The target was a bacterial acetyltransferase.

Target sequence: MISTHNNAKLIIGSNCGFSGTVIGCFSEIIIESNVKCGANTLITDGDWHFNDVRSSPPRPIYIEENVWIGVNVIVLKGVRIGRNSVIGAGSVVTKNIPSNVIAAGNPCRVIKKITHFDNA

Starting nanobody, numbered sequentially along the chain: QVQLQESGGGLVQAGGSLRLSCAASGSVSDTDHWTWYRQAPGKQREWVATMRSRGKKSYASSVEGRFTLSRDNAKNTVYLQMNSLKPEDTAVYYCNLDAGFEDYWGQGTQVTVSS

Co-folded model of the target and the binder:
């Protein structure tokens, strides 16, 4: 399911795979090439209820190339996920994730570096 | 760590141009994202444009074709060239630097476009 607000931009690169991913785009979501998302993942750059005083403005999401996002992951507004990183199943990503790492949890945190991508 | 200083705002007639600057003090990486947001009175802050990793650029549909991002790496400065300005572009413009774990905000610069 994809939902886009007026003037919002959703850009998806080549060779991406999505298995029942929900995308709510209210500003900009860029998903670069070769990104894989597991089932029941939510990616949303906004709070959906703009008239509620508790909501804050949309902030773009950028998911760089060759990122693997596990099942049941939530990616929230303003998040950047760096290239080659793996997001463990069930994670809630509220802050940026660097390139070349495995990260998981709620809130999602870096677990370790992926070294075999240094030459890929 | 990083402080941002915006400049270049002001009053301009519709159809005119302004160039906003956002200068960073401290270390900035070419993988950091620079984003301009704007907020008109009584409205929610909205995304305007982003300088992404490796110099890739993105623009909101409402400004595409009229606004242009550029950077001067020697000065750690990103520019927003705003052409063909319209009254609806009137807002406080904020610069954001997303440096991975933390992000930084400038104080904003007022842009006023008279009809």
């Amino acid at each position: 399911m994809i939902s886009t607000h007026n003037n919002a931009k959703l850009i998806i690169g080549s060779n991406c795979g999505f298995s029942g991913t929900v995308i709510g785009c209210f500003s900009e979501i860029i998903i670069e090439s070769n990104v894989k998302c597991g089932a029941n993942t939510l990616i949303t750059d906004g709070d959906w209820h703009f008239n509620d005083v508790r909501s804050s403005p949309p902030r773009p999401i950028y998911i760089e190339e060759n990122v693997w996002i596990g099942v049941n992951v939530i990616v929230l507004k303003g998040v950047r996920i760096g290239r080659n990183s793996v997001i463990g199943a069930g994670s809630v990503v509220t802050k940026n994730i660097p390139s070349n790492v495995i990260a998981a949890g709620n809130p999602c945190r870096v677990i370790k570096k992926i070294t075999h991508f240094d030459n890929a | 760590q990083v402080q941002l200083q915006e400049s270049g705002g002001g009053l301009v007639q519709a159809g005119g141009s302004l160039r906003l600057s956002c200068a960073a003090s401290g270390s900035v990486s070419d993988t950091d994202h620079w984003t301009w947001y704007r907020q008109a009175p009584g409205k929610q802050r909205e995304w305007v444009a982003t300088m992404r990793s490796r110099g890739k650029k993105s623009y909101a549909s409402s400004v595409e074709g009229r606004f242009t991002l550029s950077r001067d790496n020697a000065k750690n400065t990103v520019y927003l060239q705003m052409n063909s300005l319209k009254p609806e572009d009137t807002a406080v413009y904020y610069c954001n630097l997303d440096a991975g774990f933390e992000d930084y905000w400038g104080q904003g610069t007022q842009v006023t476009v008279s009809s």

Every structure and binding outcome described here was predicted by computation, and none was measured.

Trial 1 made the substitution D32Q in CDR1 of the binder, where the aspartate only grazed the target's R80. The variant was predicted to bind more weakly than the starting design, which remained the reference. No reliable pose emerged. Losing a negative charge near an arginine may have mattered, but so faint a contact explained little.

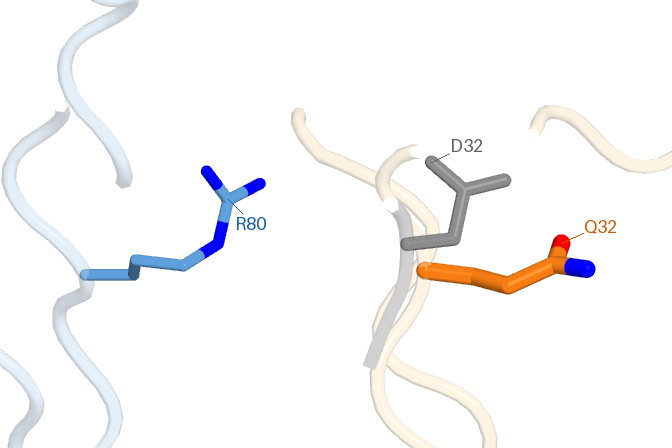
D32Q near the target's R80, with the old side chain in gray, the new one in orange and target residues in blue. Here and below, any dashes link polar atoms that lie close in one sampled model; the text goes by what most predictions agree on, which may be fewer bonds.

Trial 2 tested Y59A in CDR2. The tyrosine had hydrogen-bonded through its backbone to K9, on a strand of the target. The result was a predicted gain, and this variant became the reference. Alanine kept the backbone bond, which needed no particular side chain, and the binder's H33 picked up a hydrogen bond to the target's R80. The local contacts did not show why the smaller residue helped.

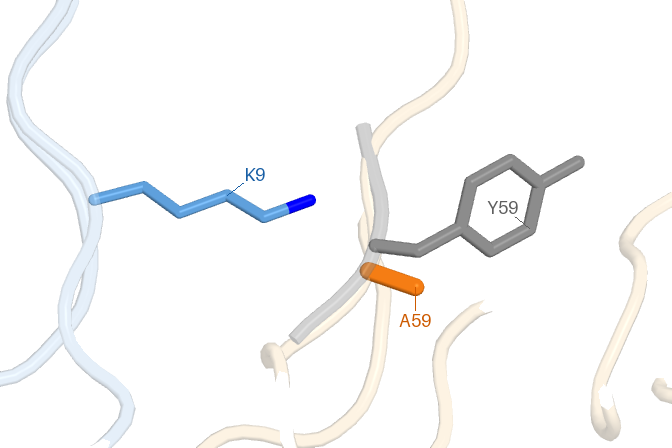
Y59A beside the target's K9.

Trial 3 paired H33W in CDR1 with A59Y. The histidine had rested against the target's Y62 and R80 and hydrogen-bonded to the latter, while the alanine held the backbone bond to K9. Predicted binding was much weaker, and both substitutions were dropped. The complex could not be modelled with confidence. Because A59Y merely restored the starting residue, this variant was the starting design plus H33W, which pointed to tryptophan as the reason the pose was lost. Its double ring may have fitted poorly between Y62 and R80.

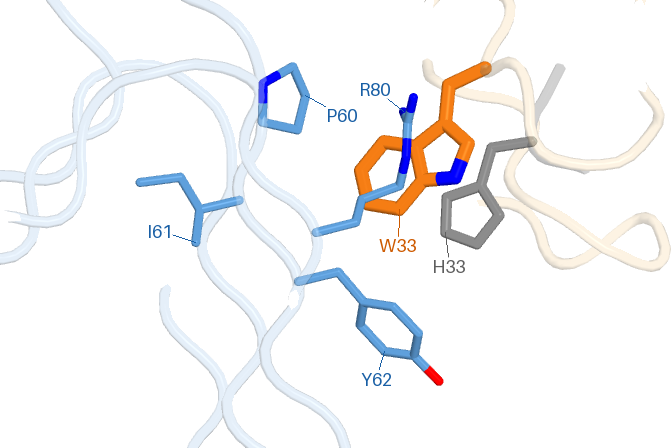
H33W with the target's P60, I61, Y62 and R80.

Trial 4 combined S58Q and A59I in CDR2 with F101R in CDR3. In the reference, S58 hydrogen-bonded to the target's E28, A59 made its backbone bond to K9, and F101 lay against the target's P98. This variant was predicted to bind far more weakly and was set aside. It had no dependable pose. Crowding in CDR2 and the exchange of a hydrophobic ring for a charge were both plausible causes, but their effects could not be separated.

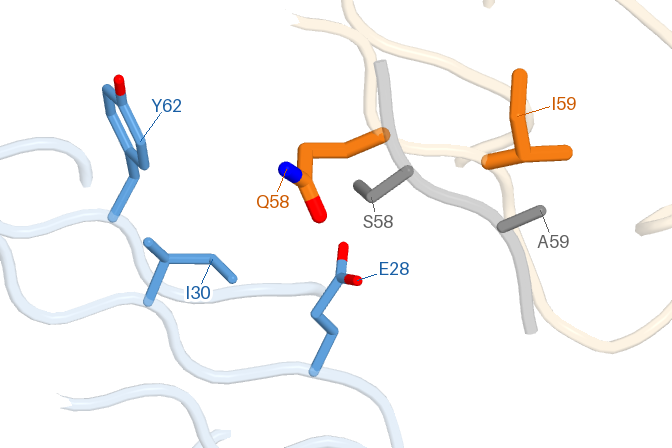
S58Q and A59I with the target's E28, I30 and Y62.

Trial 5 made S58Y alone, replacing the serine that hydrogen-bonded to the target's E28. A large predicted loss followed, so serine stayed. The binder's placement was again uncertain. Tyrosine also carries a hydroxyl, but at the far end of a rigid ring, and it was probably too long for a site where a short side chain already reached the glutamate.

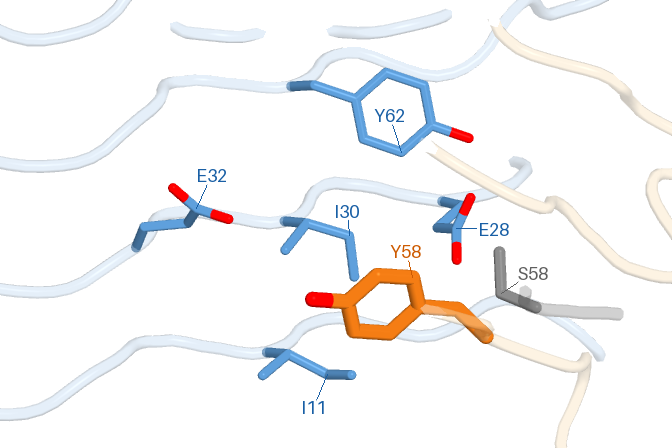
S58Y with the target's I11, E28, I30, E32 and Y62.

Trial 6 introduced H33Y and D98N. H33 had packed against the target's Y62 and R80, with a hydrogen bond to R80. D98, in CDR3, had formed a salt bridge and a backbone hydrogen bond with R80, as well as a hydrogen bond to the target's N96. The pair was predicted to bind more tightly and became the reference.

Y33 preserved the packing and hydrogen-bonded to the target's E64 instead of R80. N98 still hydrogen-bonded to R80, but the salt bridge and the bond to N96 were gone, as was the backbone bond from the binder's G100 to N96. The tyrosine's reach to E64 may have offset these losses, though this trial alone could not assign credit.

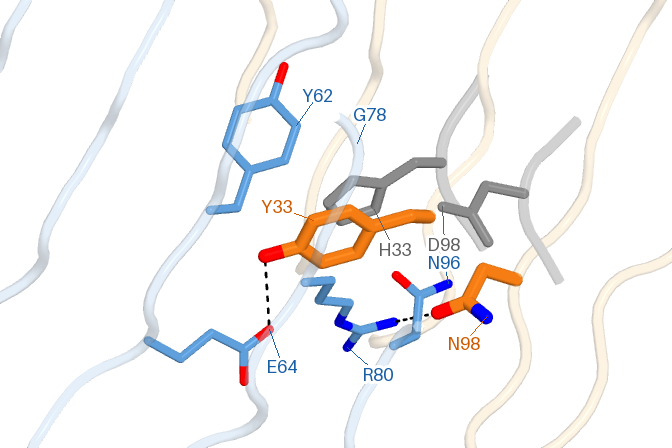
H33Y and D98N with the target's Y62, E64, G78, R80 and N96.

Trial 7 tested R54G in CDR2, where the arginine had no persistent contact with the target. Predicted binding was stronger, and glycine was carried forward. It made no lasting contact either, and the salt bridge from the binder's K56 to the target's E32 disappeared, so direct contacts did not account for the gain. In the starting design R54 had sat near the target's R83, and removing that like charge may have eased a repulsion.

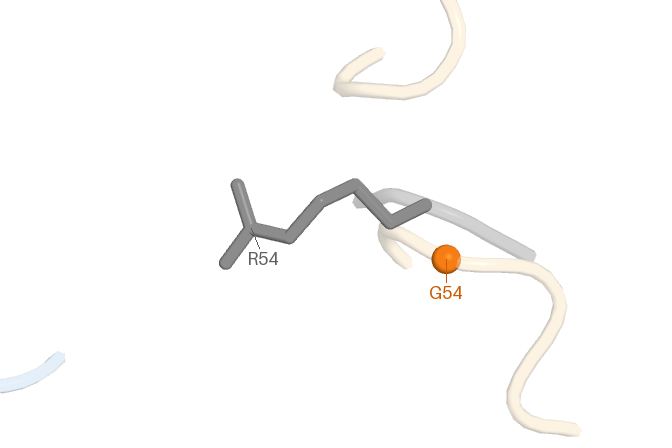
R54G, with no target residue close enough to be drawn.

Trial 8 brought together Y33R, F101N and D103G. Y33 had packed against the target's Y62 and R80 and bonded to its E64. F101 by now covered the target's R80, G82, N96, I97 and P98, and D103, also in CDR3, hydrogen-bonded to N96. The combination gave a large predicted loss and was discarded.

The binder shifted on the target. R33 still touched Y62 but bonded to the backbone of the target's P60 and G78. N101 met the target's K95 and the backbone of N96, and G103 made no stable contact. The binder's Y37, Q44 and G100 found new hydrogen bonds, while its T31 lost a backbone bond to R80 and its T50 lost a bond to Y62. The new polar contacts apparently did not make up for the lost aromatic packing, although no single substitution could be blamed.

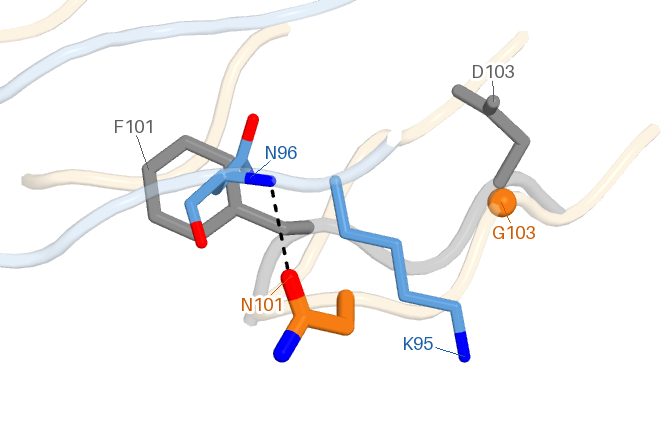
F101N and D103G with the target's K95 and N96, the old binder laid onto the new pose.

Trial 9 made T31E in CDR1, at a threonine whose backbone hydrogen-bonded to the target's R80. This design was predicted to bind more tightly and took over as the reference. Glutamate retained the backbone bond. Elsewhere, the binder's K56 regained its salt bridge to the target's E32, and its D103 formed one with the target's R59. A negative charge plausibly suited the neighborhood of the target's R80 and R83, though E31 itself showed no salt bridge in this model.

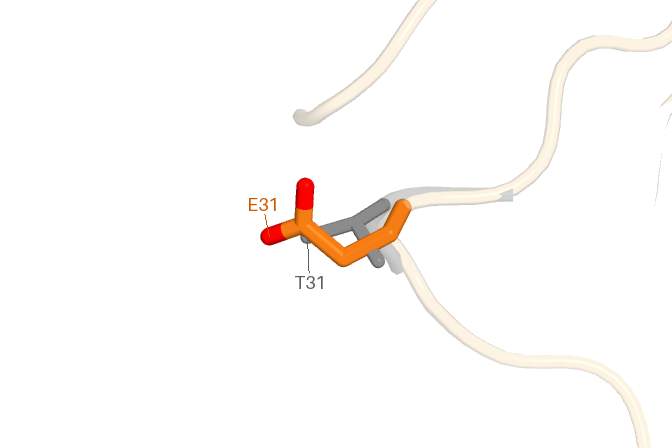
T31E, with no target residue near enough to be shown.

Trial 10 tested Y33I, replacing the tyrosine that lay against the target's Y62 and R80 and bonded to its E64. Predicted binding was far weaker, and the reference stood. Isoleucine still touched Y62 and R80 but could not hydrogen-bond to E64, and the binder's K56 lost its salt bridge. A short, branched side chain was probably a poor substitute for a flat ring with a polar tip.

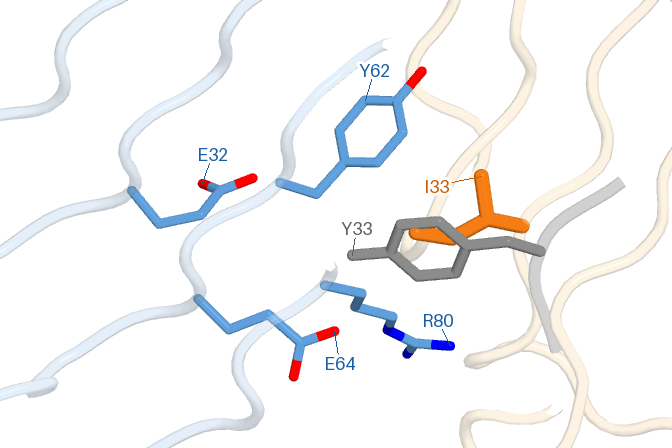
Y33I with the target's E32, Y62, E64 and R80.

Trial 11 made Y33R on its own, removing the same ring and its bond to the target's E64. The variant was predicted to bind much more weakly and was not kept. No trustworthy pose was found. Arginine could in principle have paired with E64, but it would also have placed a positive charge beside the target's R80, with no aromatic ring to lay against Y62.

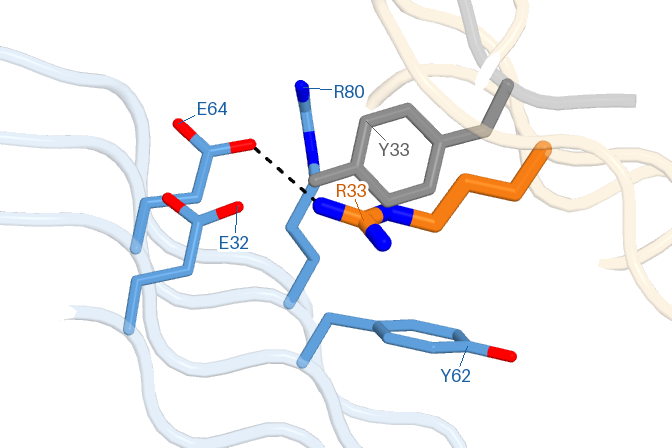
Y33R with the target's E32, Y62, E64 and R80.

Trial 12 tested R52D in CDR2. The arginine had packed along the target's I30 and Y62 and formed a salt bridge with its E32. The predicted loss was large, so arginine was retained. The variant could not be placed confidently on the target. Aspartate was likely too short to cover I30 and Y62, and it would have faced E32 with a like charge.

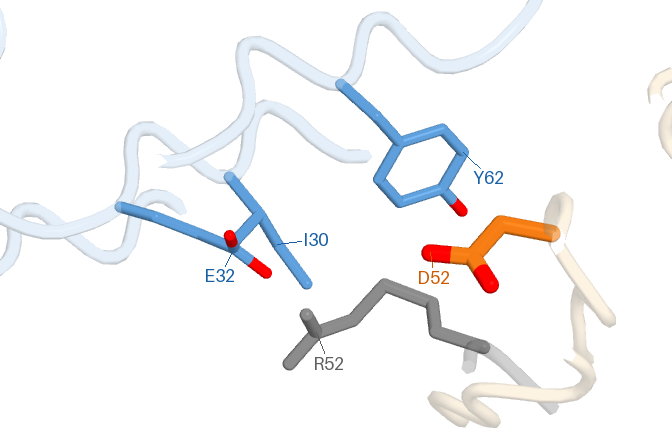
R52D with the target's I30, E32 and Y62.

Trial 13 made Y33F, removing only the hydroxyl that bonded to the target's E64 from the ring that packed against Y62 and R80. Predicted binding was weaker, and tyrosine stayed. Phenylalanine kept the packing without the bond. The binder's Q44 and F101 gained contacts with the target's S56 and S99, respectively, but its Y37 and R45 came away from the target's P60 and P57, and K56 lost its salt bridge. The loss was milder than with isoleucine, suggesting that ring and hydroxyl each contributed.

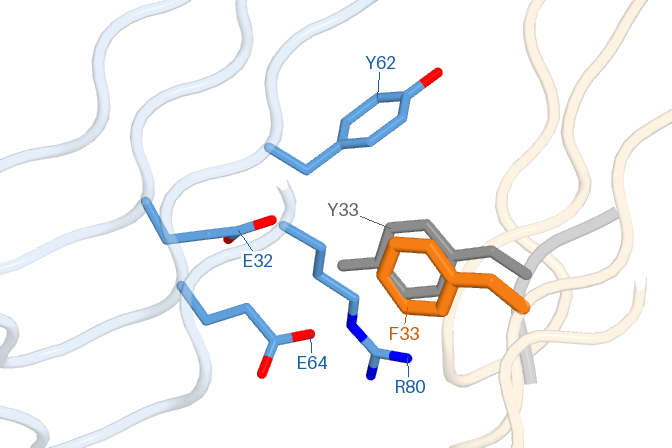
Y33F with the target's E32, Y62, E64 and R80.

Trial 14 changed consecutive CDR2 residues with K57T, S58T and A59Y. K57 had no regular partner on the target, S58 hydrogen-bonded to the target's E28, and A59 made the backbone bond to K9. Together they produced a predicted gain and became the reference.

T57 still had no steady contact, and Y59 kept the backbone bond. T58 retained the hydrogen bond to E28 and also packed against it, plausibly through its added methyl group. None of these substitutions was isolated here, so the tyrosine, whose removal had helped in trial 2, may simply have been tolerated.

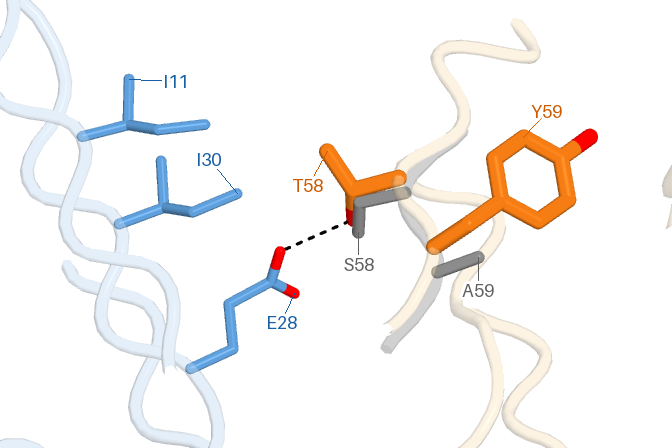
S58T and A59Y with the target's I11, E28 and I30.

Trial 15 paired S53H with K56V, both in CDR2. The serine had only brushed the target's E64 and R80, while the lysine formed the salt bridge to its E32. Predicted binding was essentially unchanged, and the reference was kept. H53 hydrogen-bonded to E32 and packed against E64, V56 had no lasting contact, and the binder's T58 stopped packing against E28. One partner for E32 had replaced another, and the gains and losses may have cancelled.

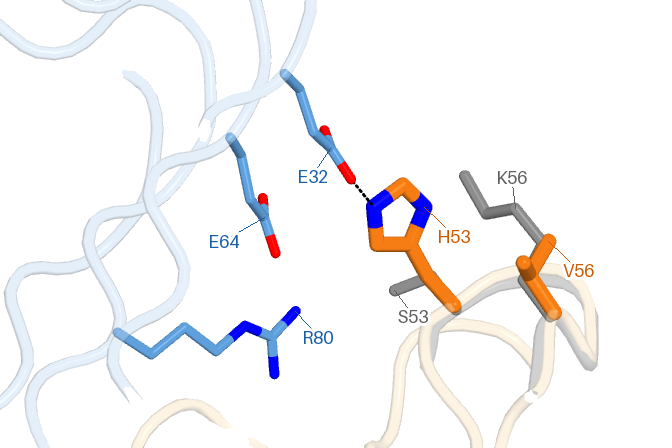
S53H and K56V with the target's E32, E64 and R80.

Trial 16 made Y33H, putting the starting residue in place of the tyrosine that packed against the target's Y62 and R80 and bonded to its E64. The variant was predicted to bind more weakly and was dropped. Histidine maintained the packing but did not bond to E64, probably because it was too short. A new hydrogen bond from the binder's S53 to R80 did not appear to compensate. This reversal supported a contribution from H33Y to the gain in trial 6.

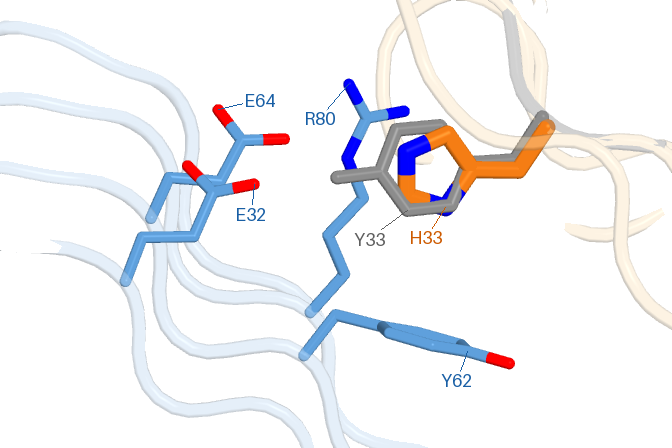
Y33H with the target's E32, Y62, E64 and R80.

The best design overall came from trial 14 and was predicted to bind far more tightly than the start. It carried T31E, H33Y, R54G, K57T, S58T and D98N, with position 59 back to tyrosine. Its interface was modelled with confidence and included a salt bridge from the binder's E31 to the target's R83.

Final sequence: QVQLQESGGGLVQAGGSLRLSCAASGSVSDEDYWTWYRQAPGKQREWVATMRSGGKTTYASSVEGRFTLSRDNAKNTVYLQMNSLKPEDTAVYYCNLNAGFEDYWGQGTQVTVSS

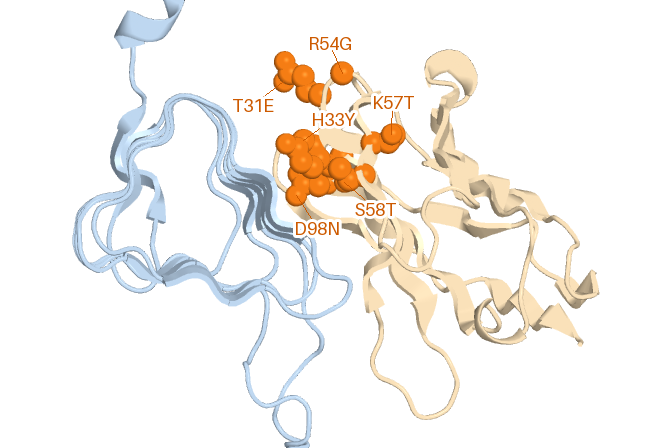
The final complex, with the target in pale blue, the binder in pale orange and side chains that differ from the start as orange spheres.

Against this target, the predictions favored tyrosine at binder position 33, with its ring against the target's Y62 and R80 and its hydroxyl reaching the target's E64. Phenylalanine and histidine fell short there, and isoleucine, arginine and tryptophan appeared much poorer. They also favored arginine at 52, long enough to cover the target's I30 and Y62 and charged to pair with E32. Position 58 suited a small hydroxyl side chain, serine or threonine, facing the target's E28. Toward the target's R80 and R83, glutamate at 31 and glycine in place of arginine at 54 were preferred. Position 59 bound the target's K9 through its backbone and accepted alanine or tyrosine.

The rest of the modelled interface was never tested by single substitutions. In CDR3, N98 bonded to the target's R80, F101 covered the patch from R80 and G82 to P98, and D103 paired with R59. The binder's T50 bonded to the target's Y62, its framework residues Y37, Q44, R45 and W47 packed around the target's P57 and P60, and its E64 paired with K9. The predictions argued against a bulky ring at 58, an acid at 52, glutamine for the aspartate at 32, and any exchange of the tyrosine at 33 among those tried.